# Side-chain replacements in a minibinder against a CopG domain protein

The target was a ribbon-helix-helix CopG domain-containing protein from Oryzomicrobium, possibly a single domain of it: MHPKFLTARITEENKNELKKSGLMAKALETYIAEATIETIIDALKARFETGRVVGEDIKQAAFLIDPAVCAKLDEFAARTGLSCDLIVRLIIESHQKED

The starting design was a 94-residue minibinder: GPVTLDNPASWPPILKDLIKELEIQRDKLIARGKKMKKYVKQTENAIKKLKEIYKNSSASEIKKEVKKETKKQPEPIREMIPGLLVNIVFLRNQ

In silico complex, binder last:
Amino acid sequence: MHPKFLTARITEENKNELKKSGLMAKALETYIAEATIETIIDALKARFETGRVVGEDIKQAAFLIDPAVCAKLDEFAARTGLSCDLIVRLIIESHQKED
Amino acid sequence: GPVTLDNPASWPPILKDLIKELEIQRDKLIARGKKMKKYVKQTENAIKKLKEIYKNSSASEIKKEVKKETKKQPEPIREMIPGLLVNIVFLRNQ
């Protein structure tokens, strides 16, 4: 089994969140591994409460990720109908909380 | 049974809720100030198009028409609509 490239469009704020734990790819891997459907739903609810707009300061990034974690993302996409890009951003956003 | 996006009978109330949710997002964008004017206009256009679908389509056509219209929308709307649909379906199934 080889690590797989996961590409995703993320914001600068998303990137800063991943950096808090050190290695960004490892942090993202952990966040996805811990996530559930309710993680995604709660992040959507929070996004819509604030009126956040997609397209601000988004840049493509690439991560070497365990294939099992990539498969979990694909299952989230299949269950929700959302793109993997959006799911990645929502999962990262679920960790972006007030102090 | 459960509300799903694959059941045509689910779509008229889902589309009605989607329009309401977009109106709420429009209002939140307005509250964020003049810097959001572009996104307010995009949201208003999407609301107009979806209201036309609601008025003019049978229940069996609504899913297809909403998907077709969403693909024509600018990126912020193309991402917003599916996210709102997920929330609507989850709320209706609780």

The site was largely helical, with the hydrophobic target residues I41, L44, F48 and L86 lying among the charged K45, R47, E49 and R89. Target loops added the stretch from G51 to E56 as well as L82, and a strand supplied R9. The binder met this surface with helices 1, 2 and 4.

Binding was never measured, and all structures and outcomes described here are computed predictions. Each trial made one replacement in the working design, meaning the best design up to that point, and was judged against it.

## 1. K28→Y

Predicted binding after K28→Y was far worse than that of the working design. In binder helix 1, K28 had hydrogen-bonded to the backbone of target F48 and E49, lying against E49 and forming a salt bridge with it. The variant could not be placed reliably on the target. A rigid aromatic ring may have fitted poorly where the flexible lysine had lain.

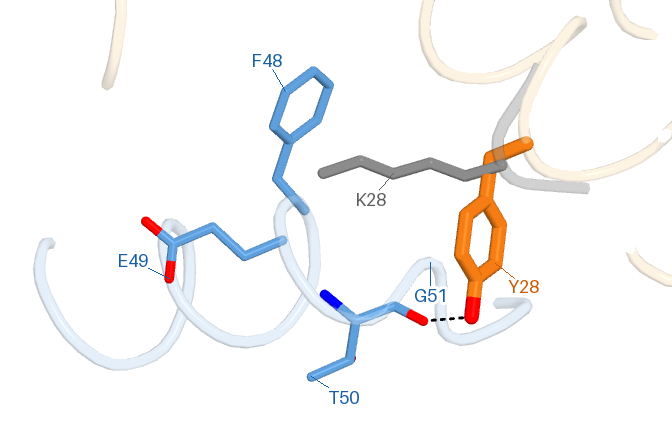
Binder K28→Y beside target F48, E49, T50 and G51, with the old side chain in gray, the new one in orange and target residues in blue. These views use one predicted model apiece and draw its polar contacts as dashes; a bond that most other predictions lack is treated as absent in the text.

## 2. E79→Y

Relative to the working design, E79→Y was expected to bind far more weakly. E79, in binder helix 4, had formed salt bridges with target R47 and R89 while resting against V54 and L86. The tyrosine variant had no dependable binding arrangement, plausibly because a bulky, neutral ring could not offset the charge of the arginines.

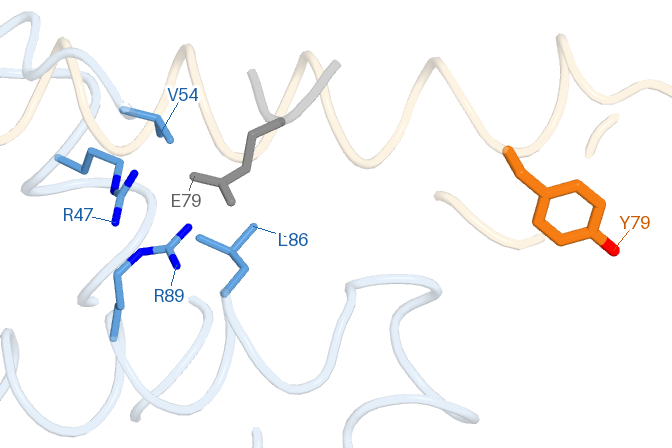
Binder E79→Y, laid onto the earlier design's pose, with target R47, V54, L86 and R89.

## 3. E79→L

Our model estimated that E79→L greatly diminished binding. Leucine could in principle have suited target V54 and L86, but it offered no charge to R47 and R89, and the variant's position remained uncertain. With an aromatic and an aliphatic residue faring alike, the missing carboxylate was the likeliest common cause.

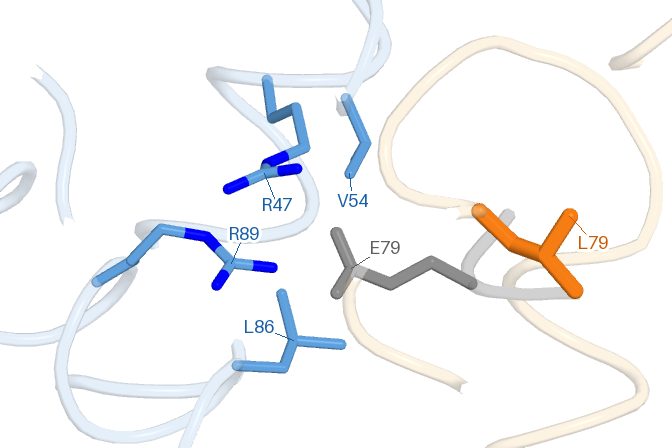
Binder E79→L, superimposed on the earlier design's pose, with target R47, V54, L86 and R89.

## 4. V86→D

After V86→D, computed binding fell far below that of the working design. This valine in binder helix 4 had nestled against target L44, T80 and L82, and no trustworthy complex emerged with aspartate. Burying a carboxylate in such a largely nonpolar patch would probably strip it of water with little compensation.

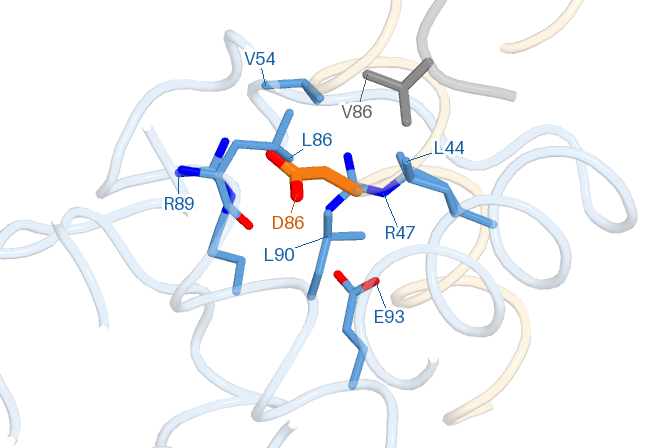
Binder V86→D, laid onto the earlier design's pose, with target residues including L44, R47, L86 and R89.

## 5. G83→I

Compared with the working design, G83→I was predicted to bind far worse. G83, in binder helix 4, had only grazed target L44, F48 and L82. Although these neighbours are hydrophobic, the isoleucine variant found no well-defined place on the target. Glycine may have allowed a close approach of the helix that a β-branched side chain obstructed.

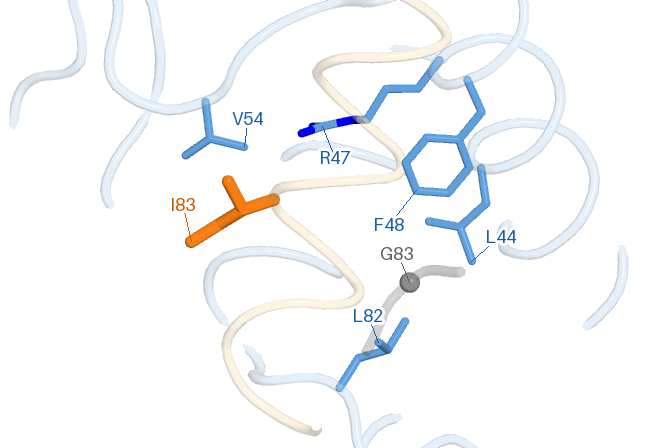
Binder G83→I, overlaid on the earlier design's pose, with target L44, R47, F48, V54 and L82.

## 6. E75→D

The model indicated that E75→D sharply reduced binding. E75, in binder helix 4, had formed a salt bridge with R9 on the target's strand, whereas the variant could not be positioned with confidence. Aspartate keeps the charge but is shorter by a methylene group, which suggested that reach mattered here.

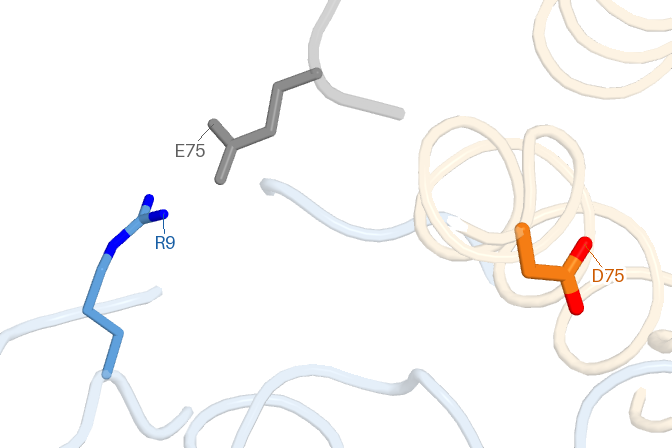
Binder E75→D, laid onto the earlier design's pose, with target R9.

## 7. E75→K

Modelled binding after E75→K was much poorer than that of the working design. The replacement put a positive charge where the binder had paired with target R9, and no reliable complex resulted. Repulsion was a plausible contributor. Taken with the aspartate result, this implied a need for both the charge and the length of glutamate.

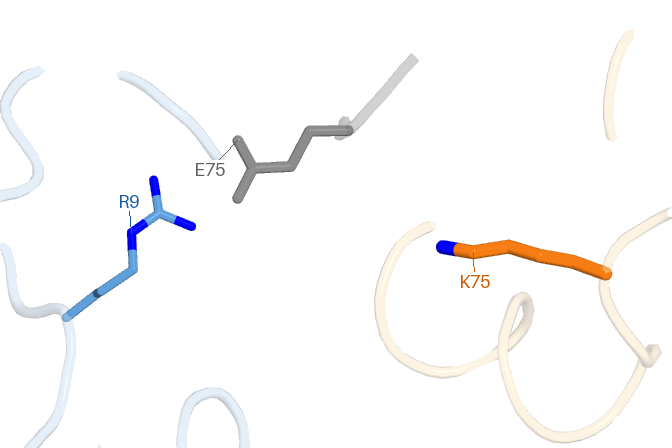
Binder E75→K, superimposed on the earlier design's pose, with target R9.

## 8. F90→H

Relative to the working design, F90→H was predicted to bind better, and it was carried forward. In binder helix 4, histidine lay against target I41 as phenylalanine had, while binder P76 gained contact with target V54. A smaller, more polar ring may have suited a partly exposed position, although the contacts at this residue did not themselves explain the gain.

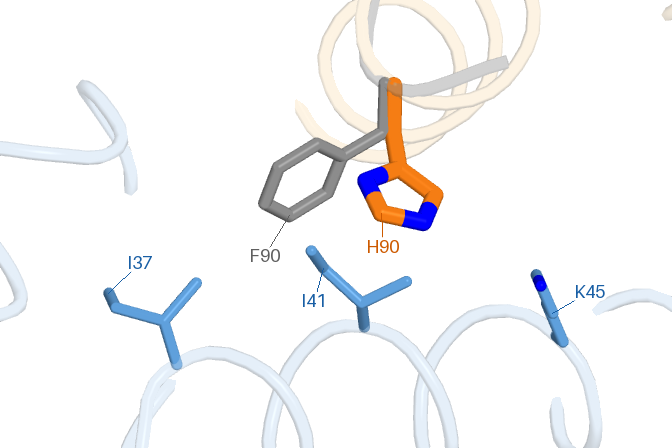
Binder F90→H with target I37, I41 and K45.

## 9. M80→V

Our model estimated that M80→V weakened binding severely. M80, in binder helix 4, had pressed against target F48, and with valine the binding arrangement became uncertain. Methionine is long and can mould itself to an aromatic ring. Valine probably fell short of the ring, and it is also less favourable in a helix.

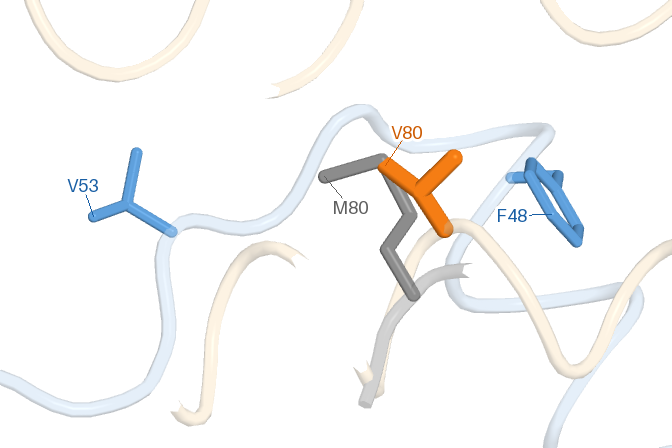
Binder M80→V with target F48 and V53.

## 10. Q25→H

Predicted binding after Q25→H was far below that of the working design. Q25, in binder helix 1, had both leaned on target F48 and hydrogen-bonded to its backbone. The variant yielded no convincing complex. Histidine can also form hydrogen bonds, but its ring presumably could not reproduce the reach and orientation of the glutamine amide.

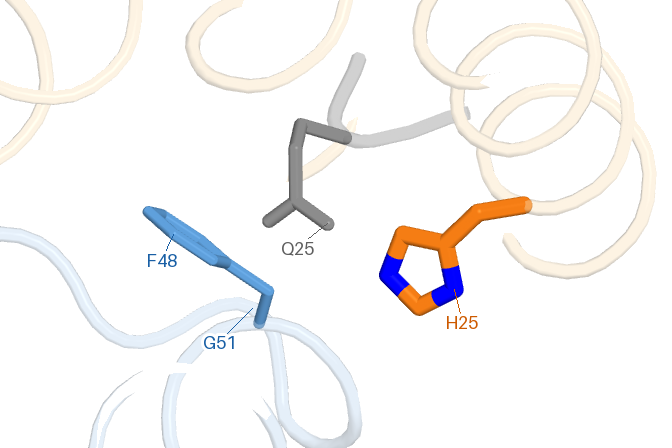
Binder Q25→H, laid onto the earlier design's pose, with target F48 and G51.

## 11. N87→L

Against the working design, N87→L was expected to bind more strongly, and it was retained alongside H90. The asparagine in binder helix 4 had merely brushed target I41, L44, K45 and F48, whereas leucine settled against L44, K45 and F48. Elsewhere, binder P76 gained packing with target V53, and binder E79 lost its packing with target V54. The benefit probably came from covering nonpolar surface, perhaps including the aliphatic stem of the lysine, with a hydrocarbon side chain in place of a polar amide.

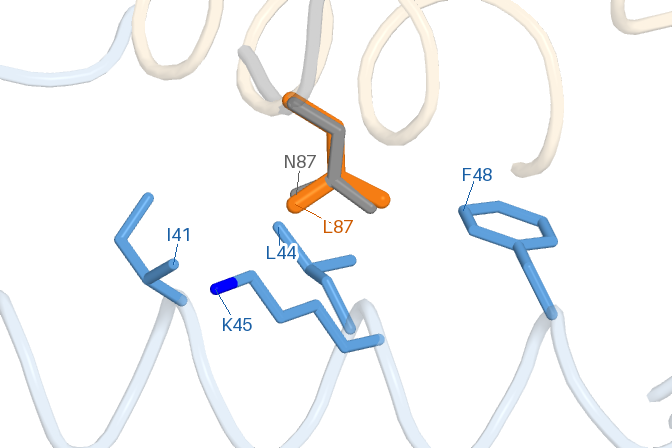
Binder N87→L with target I41, L44, K45 and F48.

## 12. S10→D

By the model's estimate, S10→D greatly diminished binding. S10, in binder helix 1, had made no consistent contact with the target, yet the variant could not be placed reliably. The contacts did not explain this result, though an effect on the binder's own fold was possible.

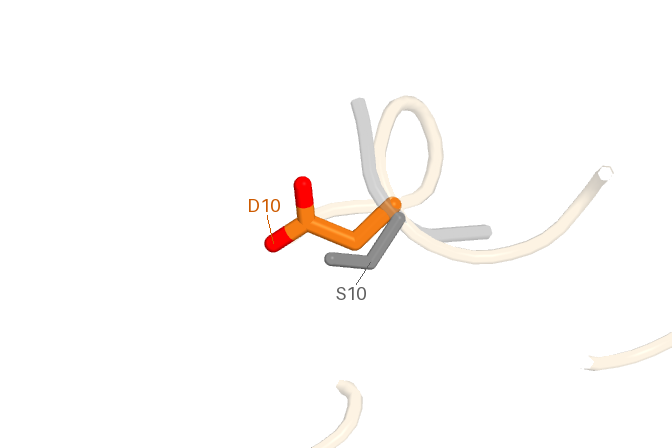
Binder S10→D, with no target residue close enough to be drawn.

## 13. P82→K

Computed binding after P82→K was on par with that of the working design, which was left unchanged. The proline in binder helix 4 had only skimmed target L82, and lysine made similarly faint contact with target G81 and L82. Binder P76 lost its packing against target V53 without evident cost. Binder position 82 thus appeared to lie at the rim of the interface, where either side chain contributed little.

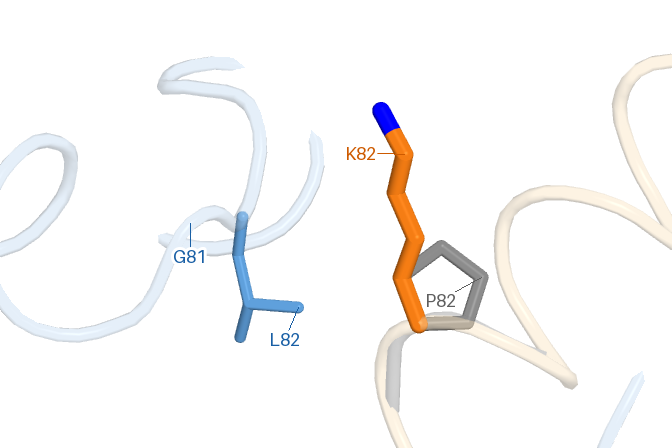
Binder P82→K with target G81 and L82.

## 14. K28→I

Relative to the working design, K28→I was predicted to bind about equally well, and it was not adopted. By this stage binder K28 hydrogen-bonded to the backbone of target F48 and E49 and lay against E49 and G51, without its original salt bridge. Isoleucine kept only glancing contact with target F48 through G51, so the lysine's interactions seemed dispensable in this design. The earlier loss with tyrosine might have reflected the ring's bulk, or a less tolerant interface before H90 and L87 were present.

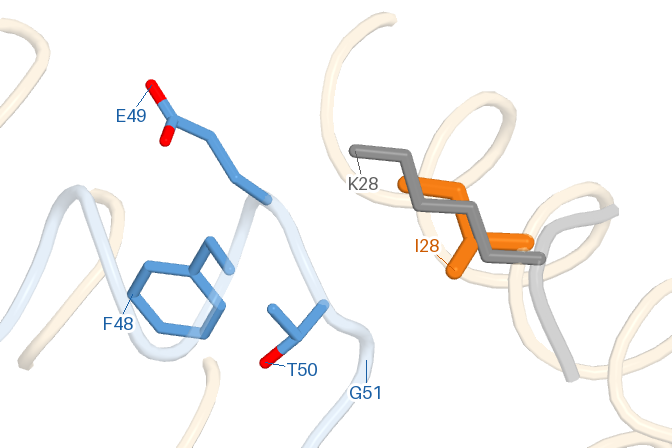
Binder K28→I with target F48, E49, T50 and G51.

## 15. G83→F

Our model estimated that G83→F diminished binding. Where glycine had made little contact, phenylalanine reached target L44, R47, F48, L82, L86 and L90, and binder E79 regained target V54. However, binder L87, one helical turn away, lost its packing against target L44 and F48. The ring apparently competed with its neighbour for the same surface. Like the isoleucine result in the starting design, this suggested that bulk here disturbed the seating of helix 4.

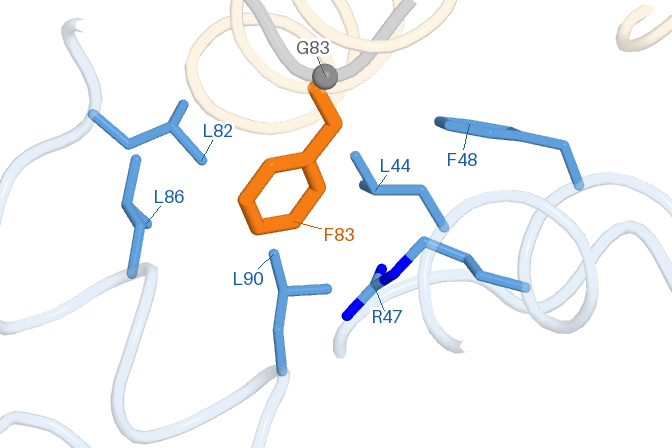
Binder G83→F with target L44, R47, F48, L82, L86 and L90.

## 16. L84→R

After L84→R, modelled binding was far weaker than that of the working design. L84, in binder helix 4, had joined M80 and L87 in covering target F48. No dependable complex was obtained with arginine, whose long, charged side chain probably disrupted this hydrophobic cluster.

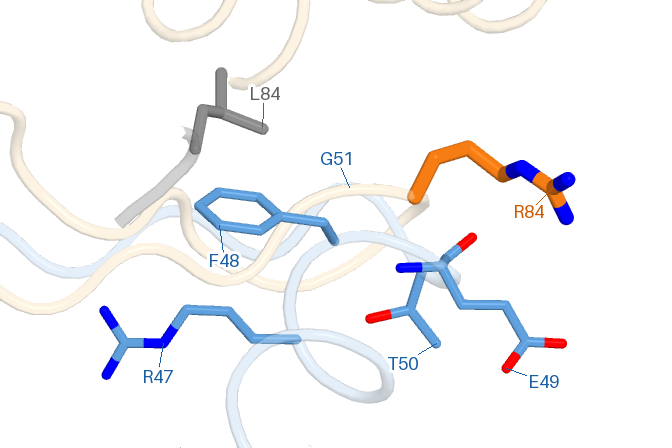
Binder L84→R, overlaid on the earlier design's pose, with target R47, F48, E49, T50 and G51.

## 17. A9→K

Compared with the working design, A9→K was expected to bind much the same, and alanine was kept. Neither residue at this position in binder helix 1 made lasting contact with the target. Binder E79 regained its packing against target V54 with no apparent benefit. The lysine was most likely accommodated in solvent.

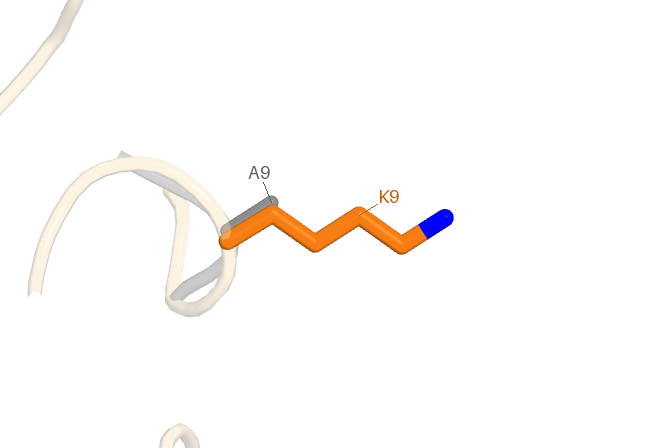
Binder A9→K, with no target residue near enough to be shown.

## 18. Q25→Y

The model indicated that Q25→Y reduced binding. Tyrosine gave up the glutamine's interactions with target F48, instead lying against G51 and hydrogen-bonding to the backbone of R52. Binder E79 gained packing with target R47, V54 and G55, but binder P76 and L87 lost theirs with target V53 and L44, respectively. The new loop contacts apparently did not make up for these losses. As with histidine, a ring seemed a poor substitute for the flexible amide.

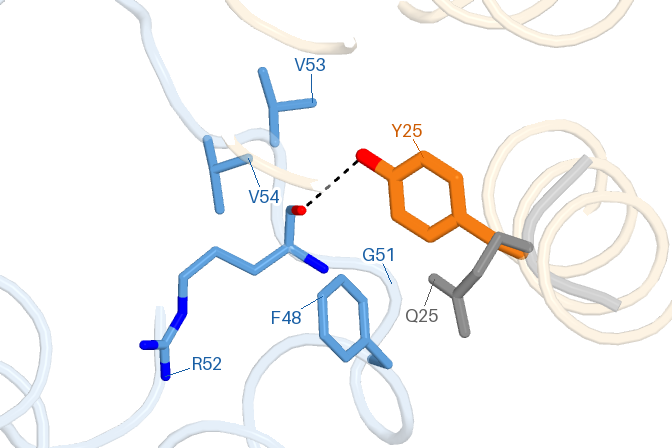
Binder Q25→Y with target F48, G51, R52, V53 and V54.

## The final design and the target's preferences

The best design in the series carried F90→H and N87→L. Its predicted binding was far better than that of the start, and its interface was modelled with confidence.

Its sequence was: GPVTLDNPASWPPILKDLIKELEIQRDKLIARGKKMKKYVKQTENAIKKLKEIYKNSSASEIKKEVKKETKKQPEPIREMIPGLLVLIVHLRNQ

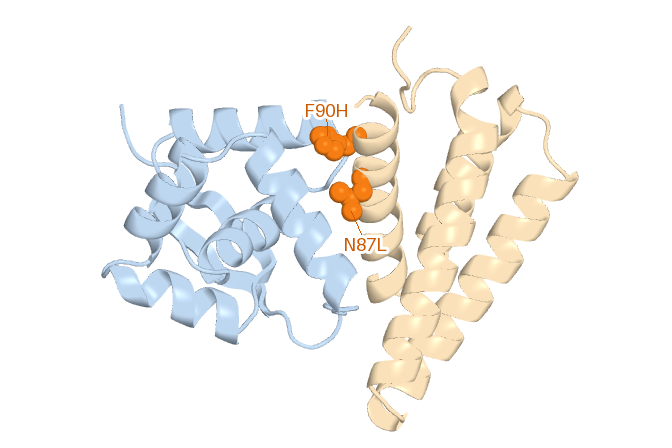
The whole final complex, with the target in pale blue, the binder in pale orange and the side chains that differ from the start as orange spheres.

The predictions favoured a hydrophobic face on binder helix 4, directed at target L44 and F48. It comprised a long, flexible methionine at position 80, leucines at 84 and 87, and a nonpolar valine at 86, with glycine at 83 apparently leaving them room. At binder position 90, histidine was preferred to phenylalanine against target I41.

Around this core, the predictions favoured glutamate at binder position 75 for target R9, glutamate at 79 for target R47 and R89, and glutamine at 25 for the backbone of target F48. Binder position 28 accepted lysine or isoleucine in the final design, and positions 9 and 82 tolerated lysine. Other contacts went untested: binder L29, Y39 and P76 with target V53, binder R32 with the backbone of target G51, and binder K38 with target E56.

On the binder, the predictions disfavoured charge at 84 or 86, a short branched residue at 80, bulk at 83, and rings at 25 or, in the starting design, at 28. They also weighed against neutralising E79, shortening E75 or reversing its charge, and placing aspartate at position 10, even though that position had no steady contact with the target.